User: The target is an arsenate reductase from Alphaproteobacteria: MIFYGLKNCDACKLLLKSQPHFKLIDVSLTPVPDDILMEAIAKFGDTLVNKRSTTWRSLDSKTREKKPEDIIKLHPKVMKRPLIKLETGELTLGFQEKNK
The starting antibody Fv is: VH: EVQLQESGPSLVKPSQTLSLTCSVTGDSITRSSWSWIRKFPGNKLEYMGYIYFYGETYYHPSLKSRISITRDTSKNQHYLQLSSVTTEDTATYYCANRGSAYWGEGTLVTVSA VL: DIVLTQSPATLSVTPGDSVSLSCRASQSVSKLLHWYQQKSHESPRLLIKYASQSASGIPSRFSGSGSGTDFTLSINSVETEDFGMYFCQQLDIDPRTFGGGTKLEIK

Predicted complex (target, then binder):
């Protein structure tokens, strides 16, 4: 089982801590493959792009107007993380351990 | 332009291993994930499994004990092996990219004594 | 496994008719559903990806709609080249599964 994220991402670190058998694919080194990226876009829409990130805020207006998949290919750190492939094959986005 | 072509035997005896090759031109197989699908007599399609761009595999649970999908990045090819075949494995076998935009022409494999 | 039920099993039409093909999933697959056309002795051809997006090179008379469990492929003004089998496929939950198909045939 794998997920797409960054080594320094807090939610990615939390996922590895709670599910140590998952493998991180660092998107700064290895781009999300087109098929997985398009599945994620179809499932999550515009919310896949983190418009609150410093990476997003550094982009010019022409780049921000591109399709989400093109923005993420050019600037992988703008993608919300972790993007997780569950054992069921289902994609999920983000990770929070709910302590109740 | 990405093109896919299946190759291998058209006739396999029961209990043997079915081995097929998918040759890919127009892109590197390390950029994508690659799938095998089969179509049974009667127009039933089954997604057999795929190999991810980083080399890990997913297999249909009903096939998991008999199936192997592998690749050779230097030849730009990926492979299907299906062991212990029966007549129920008679089908047309297709290779495709996991995104399903590119399909091979398909190859009919008959399992018969 | 997610079961995809296609209806009708066969649809007999005259060229120029407009038709709709149904695909129902046994549970939600979001928009992660593809439609394929397969003519005799050919490979499947991707028509519609992700419920509603036209694949590259597909005529505009083909369109798709739906999300969750109910999906429709529409063909506006059927042409003689459109006769053949149509399959839906879900890609949300492994194993990926196909519907049983709808045969579009000339009346």
């Amino acid at each position: 089982m794998i997920f797409y994220g960054l080594k320094n991402c807090d939610a990615c670190k939390l996922l590895l801590k709670s599910q140590p058998h998952f493998k991180l694919i660092d998107v700064s080194l290895t781009p999300v493959p087109d098929d997985i990226l398009m599945e994620a876009i179809a499932k999550f829409g515009d919310t896949l792009v983190n418009k609150r990130s410093t990476t997003w805020r550094s982009l010019d207006s022409k780049t921000r107007e591109k399709k989400p998949e093109d923005i993420i290919k050019l600037h992988p750190k703008v993608m919300k993380r972790p993007l997780i492939k569950l054992e069921t094959g289902e994609l999920t986005l983000g990770f929070q351990e709910k302590n109740k | 332009e990405v093109q896919l072509q299946e190759s291998g035997p058209s006739l396999v005896k029961p209990s043997q291993t079915l081995s097929l090759t998918c040759s890919v031109t127009g892109d590197s197989i390390t950029r994508s994930s690659w799938s095998w699908i089969r179509k049974f007599p009667g127009n039933k399609l089954e997604y057999m499994g795929y190999i991810y761009f980083y080399g890990e595999t997913y297999y249909h649970p009903s096939l998991k004990s008999r199936i192997s999908i592998t690749r050779d990045t230097s030849k730009n090819q990926h492979y299907l092996q299906l062991s212990s075949v029966t007549t129920e494995d008679t089908a047309t076998y297709y290779c495709a990219n996991r995104g399903s935009a590119y399909w091979g022409e398909g190859t009919l494999v008959t399992v018969s004594a | 496994d997610i079961v995809l039920t296609q209806s009708p099993a066969t649809l007999s039409v005259t060229p120029g008719d407009s038709v709709s093909l149904s695909c129902r999933a046994s549970q939600s697959v979001s928009k992660l559903l593809h439609w394929y056309q397969q003519k005799s002795h050919e490979s499947p051809r991707l028509l519609i990806k992700y419920a509603s997006q036209s694949a590259s090179g597909i005529p505009s008379r083909f369109s798709g709609s739906g999300s969750g469990t109910d999906f429709t492929l529409s063909i506006n003004s059927v042409e003689t080249e459109d006769f053949g089998m149509y399959f839906c496929q879900q890609l949300d939950i492994d194993p990926r599964t196909f519907g049983g198909g709808t045969k579009l045939e000339i009346k």
How does it sit?

Model: All structures and binding outcomes here are computed, not measured. Numbering runs sequentially along each chain.

Heavy Tyr52, Phe53 and Tyr54 in CDR-H2 rest against target Lys85, Tyr4, Pro33 and Ile2. On a target helix, Asp35 and Glu39 form salt bridges with heavy Arg98, and Glu39 also pairs with light Arg96. Light Leu32, Tyr50 and Leu91 lean on that helix, while light residues 92–94 reach target Lys43 and Thr88–Glu90.

User: Claim: the heavy F53V mutant binds better than the starting design. Agree or disagree?

Model: Agree, it is predicted to bind better and becomes the running best. Valine keeps phenylalanine's contact with target Pro33 but leaves Tyr4. Heavy Tyr52 now hydrogen-bonds to target Tyr4 and touches Ile2, and heavy Tyr50 bonds to target Lys85. The smaller side chain may let its neighbours settle closer.

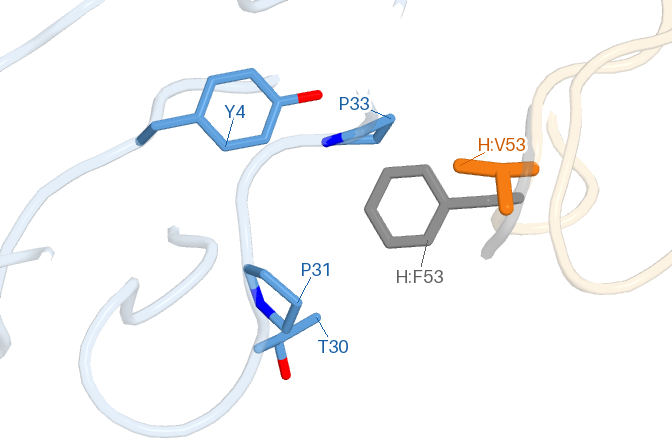
Heavy F53V near target Tyr4 and Pro33, with the old side chain gray, the new orange and target residues blue. Throughout, dashed lines are the polar contacts of just the one model drawn; only those that persist from model to model count as bonds in the text.

User: Could heavy R98Y + light L32F weaken the interaction?

Model: Yes, the predicted loss is large. No reliable pose emerges, so neither substitution can be singled out. Tyrosine lacks the charge that paired with target Asp35 and Glu39, and phenylalanine might crowd the helix.

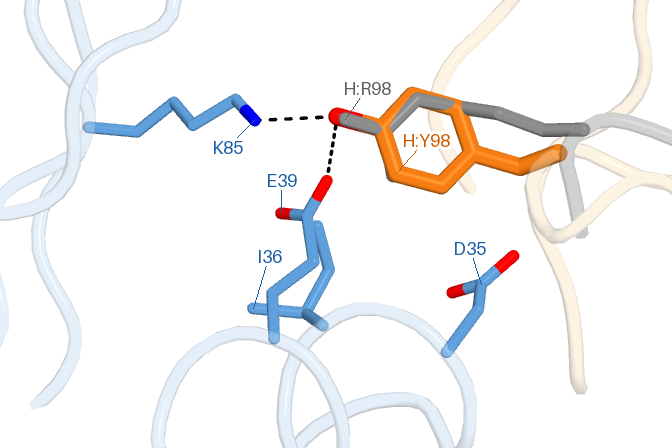
Heavy R98Y with target Asp35, Glu39 and Lys85.

User: Thinking about light S30E + D92N. Worth it?

Model: Not for binding; little change is expected, so the running best stands. In CDR-L1, Glu30 turns serine's faint touch on target Lys43 into a salt bridge, while Asn92 swaps aspartate's bridge to that lysine for a hydrogen bond. A negative charge still lies near target Glu90, and heavy Tyr50 loses its bond.

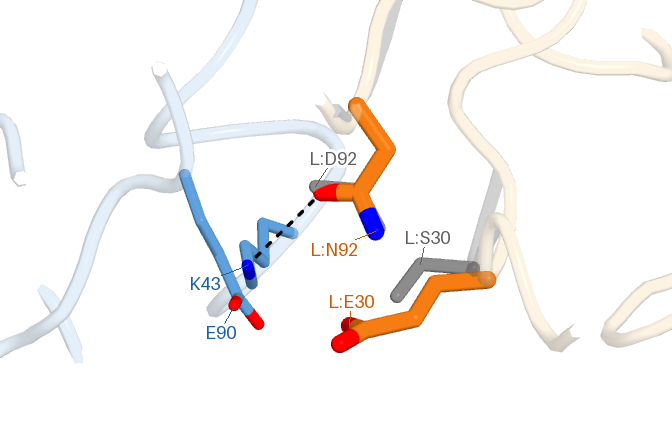
Light S30E + D92N with target Lys43 and Glu90.

User: I'm curious whether light L32V holds the target more firmly.

Model: No, far less firmly in the prediction. Leucine lies against target Glu39 and Lys43, whereas valine only grazes Glu39 and Ala42, and light Leu91 loses its contact with Glu39. Valine seems too short to fill this space.

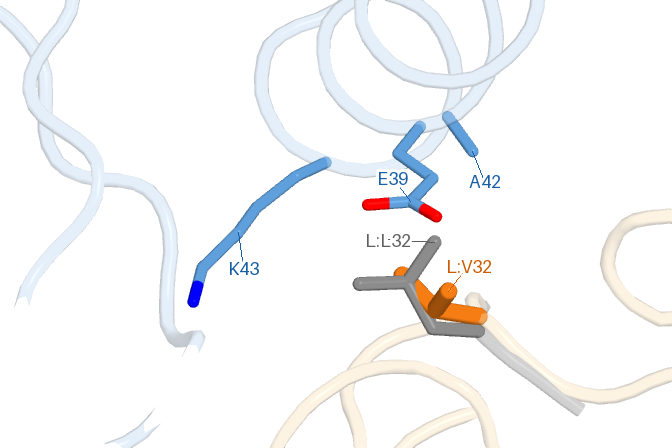
Light L32V with target Glu39, Ala42 and Lys43.

User: Relative to the running best, is heavy V53A tighter or looser?

Model: Looser, as modelled. Alanine slips off target Pro33, and the contacts heavy Tyr50 and Tyr52 gained with valine vanish. This site appears to suit a middle size, between alanine and phenylalanine.

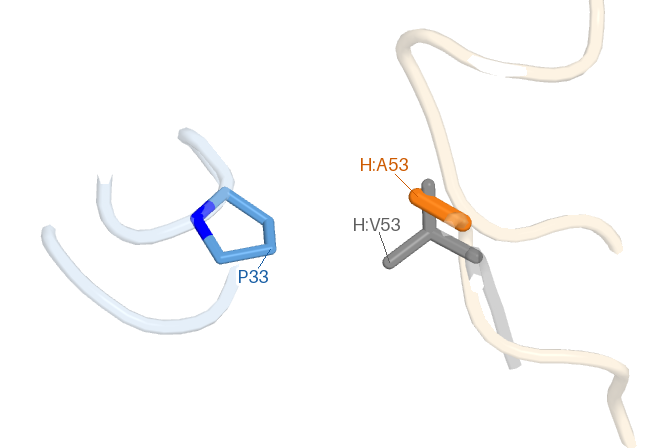
Heavy V53A with target Pro33.

User: Claim: heavy R98E beats the running best. Agree or disagree?

Model: Disagree; predicted binding is far worse. Both CDR-H3 salt bridges go, and glutamate sits near target Asp34 and Asp35, where repulsion is likely. New hydrogen bonds, including one to the target Asp35 backbone, do not compensate.

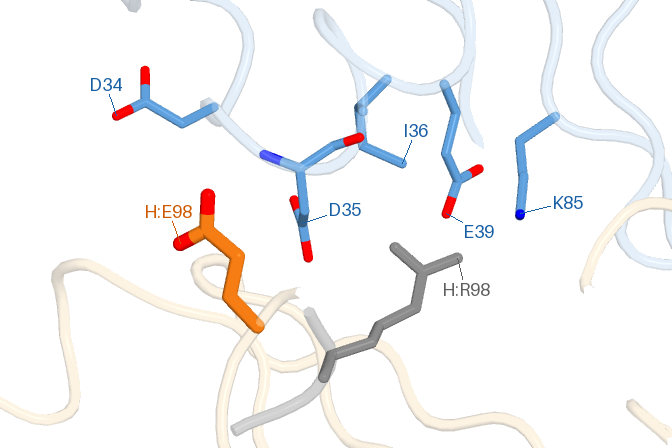
Heavy R98E with target Asp34, Asp35 and Glu39.

User: Could heavy G99Y + light D94N weaken binding?

Model: Yes, a large drop is predicted, which the contacts don't readily explain. Tyr99 rests on target Asp35 and bonds to its backbone, where glycine hardly reached, and Asn94 keeps the backbone bond to target Thr88. However, heavy Tyr50 loses its bond to target Lys85, and light Arg96 approaches that like charge. Either substitution could be responsible.

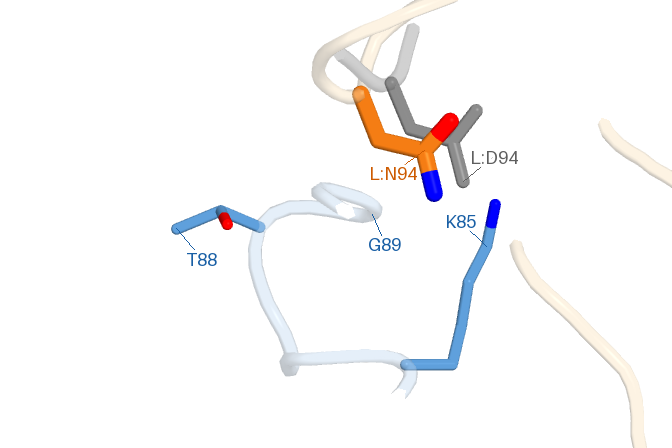
Light D94N with target Lys85, Thr88 and Gly89.

User: Thinking about heavy V53K + light L32E. Worth it?

Model: Probably not; binding is predicted to fall sharply, with no dependable pose. Two hydrophobic contacts become charged, one by target Pro33 and one by Glu39 and Lys43. Either or both may be unsuitable.

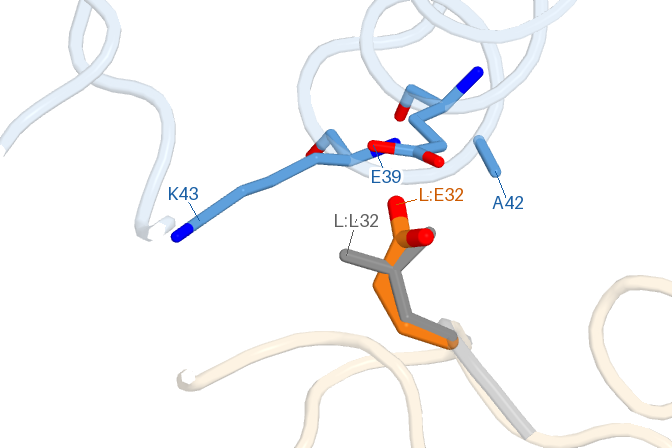
Light L32E laid onto the earlier design's pose, with target Glu39, Ala42 and Lys43.

User: Does heavy R98T + light Y50R hold the target more firmly?

Model: No, much less firmly by prediction, and the placement is uncertain. The pair removes both the arginine bridging target Asp35 and Glu39 and the CDR-L2 ring covering target Met38, Glu39 and Ala42. Their separate costs are unknown.

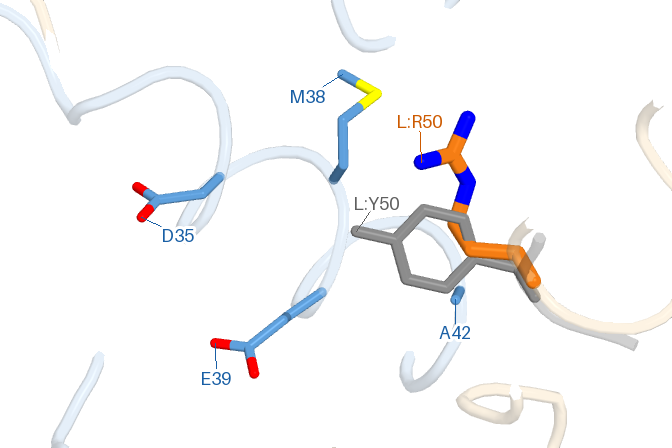
Light Y50R with target Met38, Glu39 and Ala42.

User: Is light D92N alone tighter or looser?

Model: Tighter, as computed, making it the running best. Asparagine trades the salt bridge with target Lys43 for a hydrogen bond, but probably relieves repulsion from target Glu90. Light S30E apparently cancelled this gain earlier, perhaps by restoring a negative charge there.

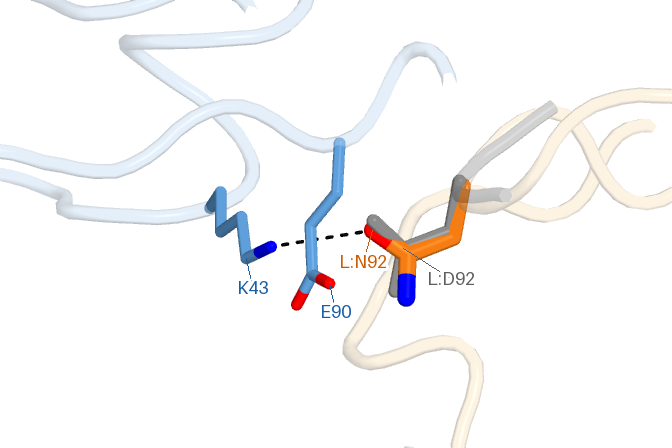
Light D92N with target Lys43 and Glu90.

User: Claim: heavy S33D improves on the running best. Agree or disagree?

Model: Disagree; it is expected to bind worse. This CDR-H1 serine only brushes target Asp35, and aspartate likely repels it. Heavy Tyr50 and Tyr52 also lose their hydrogen bonds.

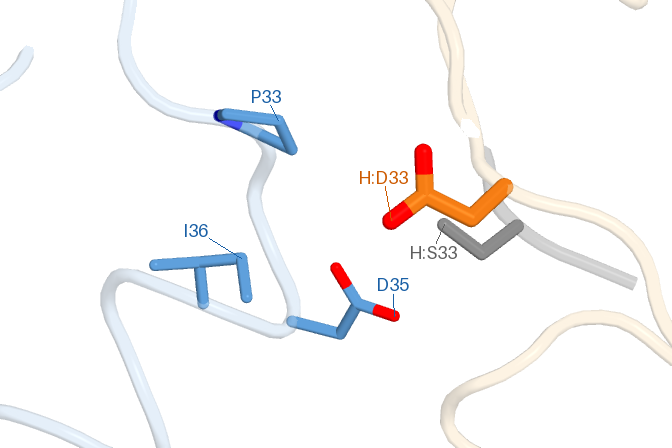
Heavy S33D with target Pro33, Asp35 and Ile36.

User: Could heavy Y58F + light I93K weaken the interaction?

Model: Unlikely; it is predicted to strengthen it, and both substitutions join the running best. Lys93 keeps isoleucine's packing against target Glu90 and adds a salt bridge, though light Leu91 eases off target Glu39. Heavy position 58 makes no lasting contact either way. The bridge is a plausible cause, but neither change is tested alone.

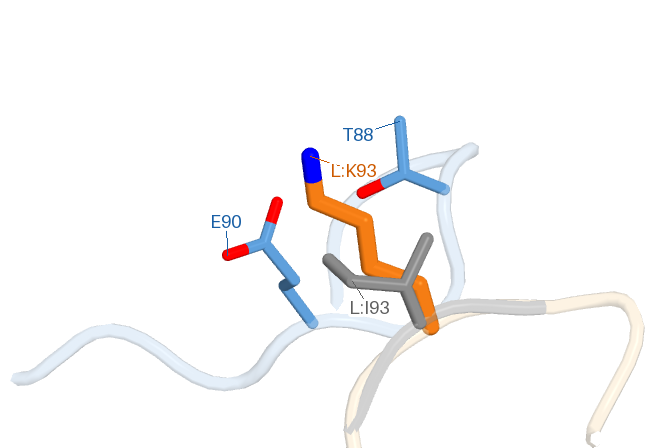
Light I93K with target Thr88 and Glu90.

User: Thinking about light D94T. Worth it?

Model: Probably not; a steep fall in binding is predicted. Threonine still touches target Thr88 and bonds to its backbone, but the backbone-to-backbone pairing is gone. Heavy Val53 and Tyr54 also lose contact with target Pro33 and Tyr4, respectively, suggesting a wider shift.

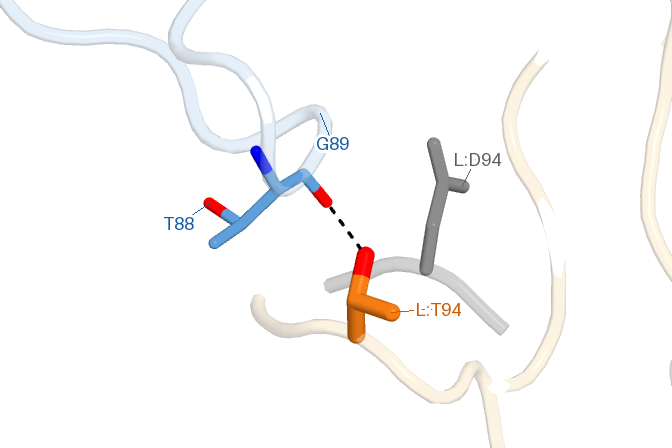
Light D94T with target Thr88 and Gly89.

User: I'm curious whether light N92R + K93G grips more firmly.

Model: No, the modelled grip is far weaker. Arg92 takes over the bridge to target Glu90 but abandons Lys43, while Gly93 only skims target Thr88 and Gly89. Glycine may also loosen CDR-L3, so a bridge alone seems insufficient.

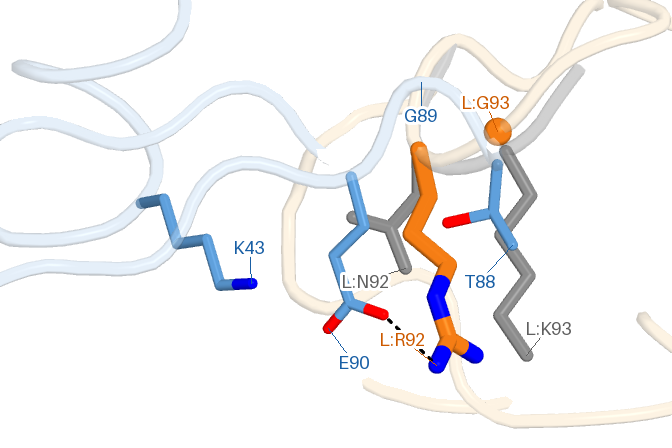
Light N92R + K93G with target Lys43 and Glu90.

User: Is heavy Y52V tighter or looser than the running best?

Model: Looser, in the prediction. Tyrosine touches target Ile2, Ile36 and Lys85 and hydrogen-bonds to Tyr4. Valine keeps none of this, presumably lacking the reach, and new bonds elsewhere don't make up for it.

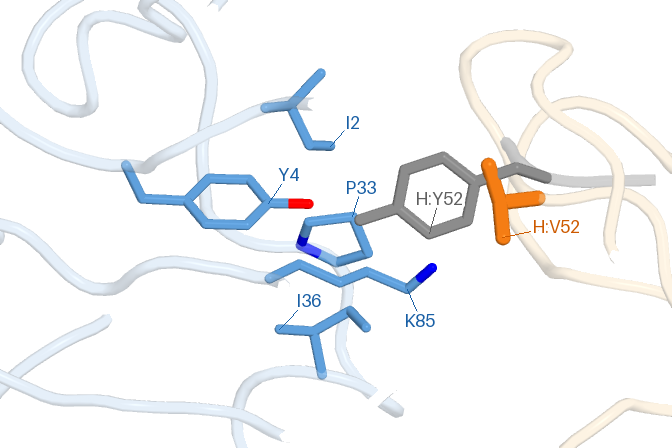
Heavy Y52V with target Ile2, Tyr4, Ile36 and Lys85.

User: Claim: light L91I + K93S binds better. Agree or disagree?

Model: Disagree; computed binding is worse. Ile91 sits closer to target Glu39 than leucine does, and light Asn92 gains a bond to target Glu90, but Ser93 gives up lysine's packing and salt bridge there. That loss may dominate, though it isn't isolated.

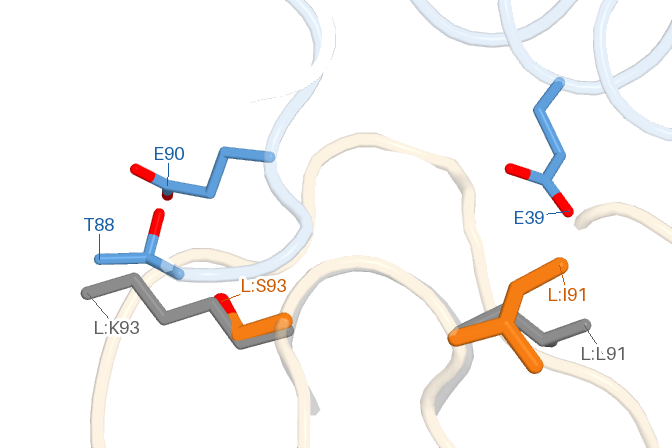
Light L91I + K93S with target Glu39, Thr88 and Glu90.

User: Could heavy R98Q weaken binding?

Model: Yes, weakening is predicted. Neutral glutamine hardly reaches target Asp35 and Glu39, forfeiting both salt bridges. Together with the larger drop for glutamate, this suggests that positive charge matters here.

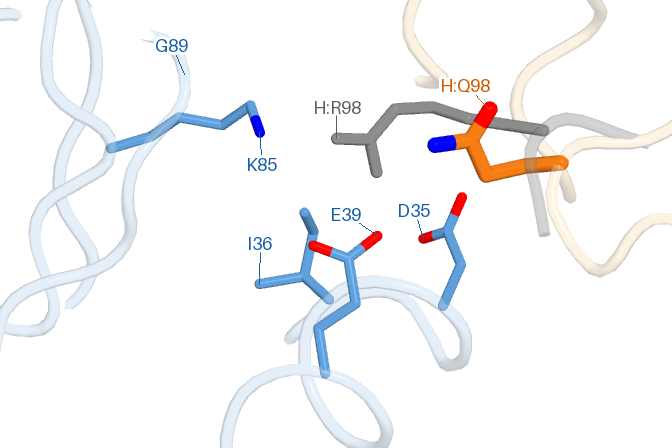
Heavy R98Q with target Asp35, Glu39 and Lys85.

User: Which design is best overall?

Model: The one with heavy F53V + Y58F and light D92N + I93K, predicted to bind far better than the start, with a confidently modelled interface.
Its sequence is: VH: EVQLQESGPSLVKPSQTLSLTCSVTGDSITRSSWSWIRKFPGNKLEYMGYIYVYGETFYHPSLKSRISITRDTSKNQHYLQLSSVTTEDTATYYCANRGSAYWGEGTLVTVSA VL: DIVLTQSPATLSVTPGDSVSLSCRASQSVSKLLHWYQQKSHESPRLLIKYASQSASGIPSRFSGSGSGTDFTLSINSVETEDFGMYFCQQLNKDPRTFGGGTKLEIK

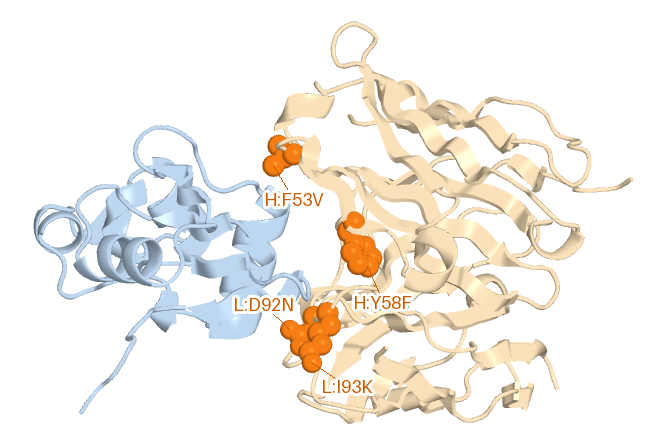
The whole final complex, with the target pale blue, the binder pale orange and changed side chains as orange spheres.

User: What does this target want from a binder?

Model: The predictions favor positive charge facing its acidic helix: heavy Arg98 at target Asp35 and Glu39, joined by light Arg96. Light Leu32 and Tyr50 supply packing along that helix. The patch around target Ile2, Tyr4 and Pro33 suits aromatic heavy Tyr52 and Tyr54 flanking a medium hydrophobic Val53, with heavy Tyr50 bonding to target Lys85. In CDR-L3, the favored arrangement is neutral, polar Asn92 at target Lys43, probably Lys93 at Glu90, and Asp94 pairing with the Thr88 backbone.

They disfavor acidic side chains near target Asp35 or Glu90, shrinking light Leu32 or heavy Tyr52 or Val53, and disturbing the backbone pairing at light Asp94.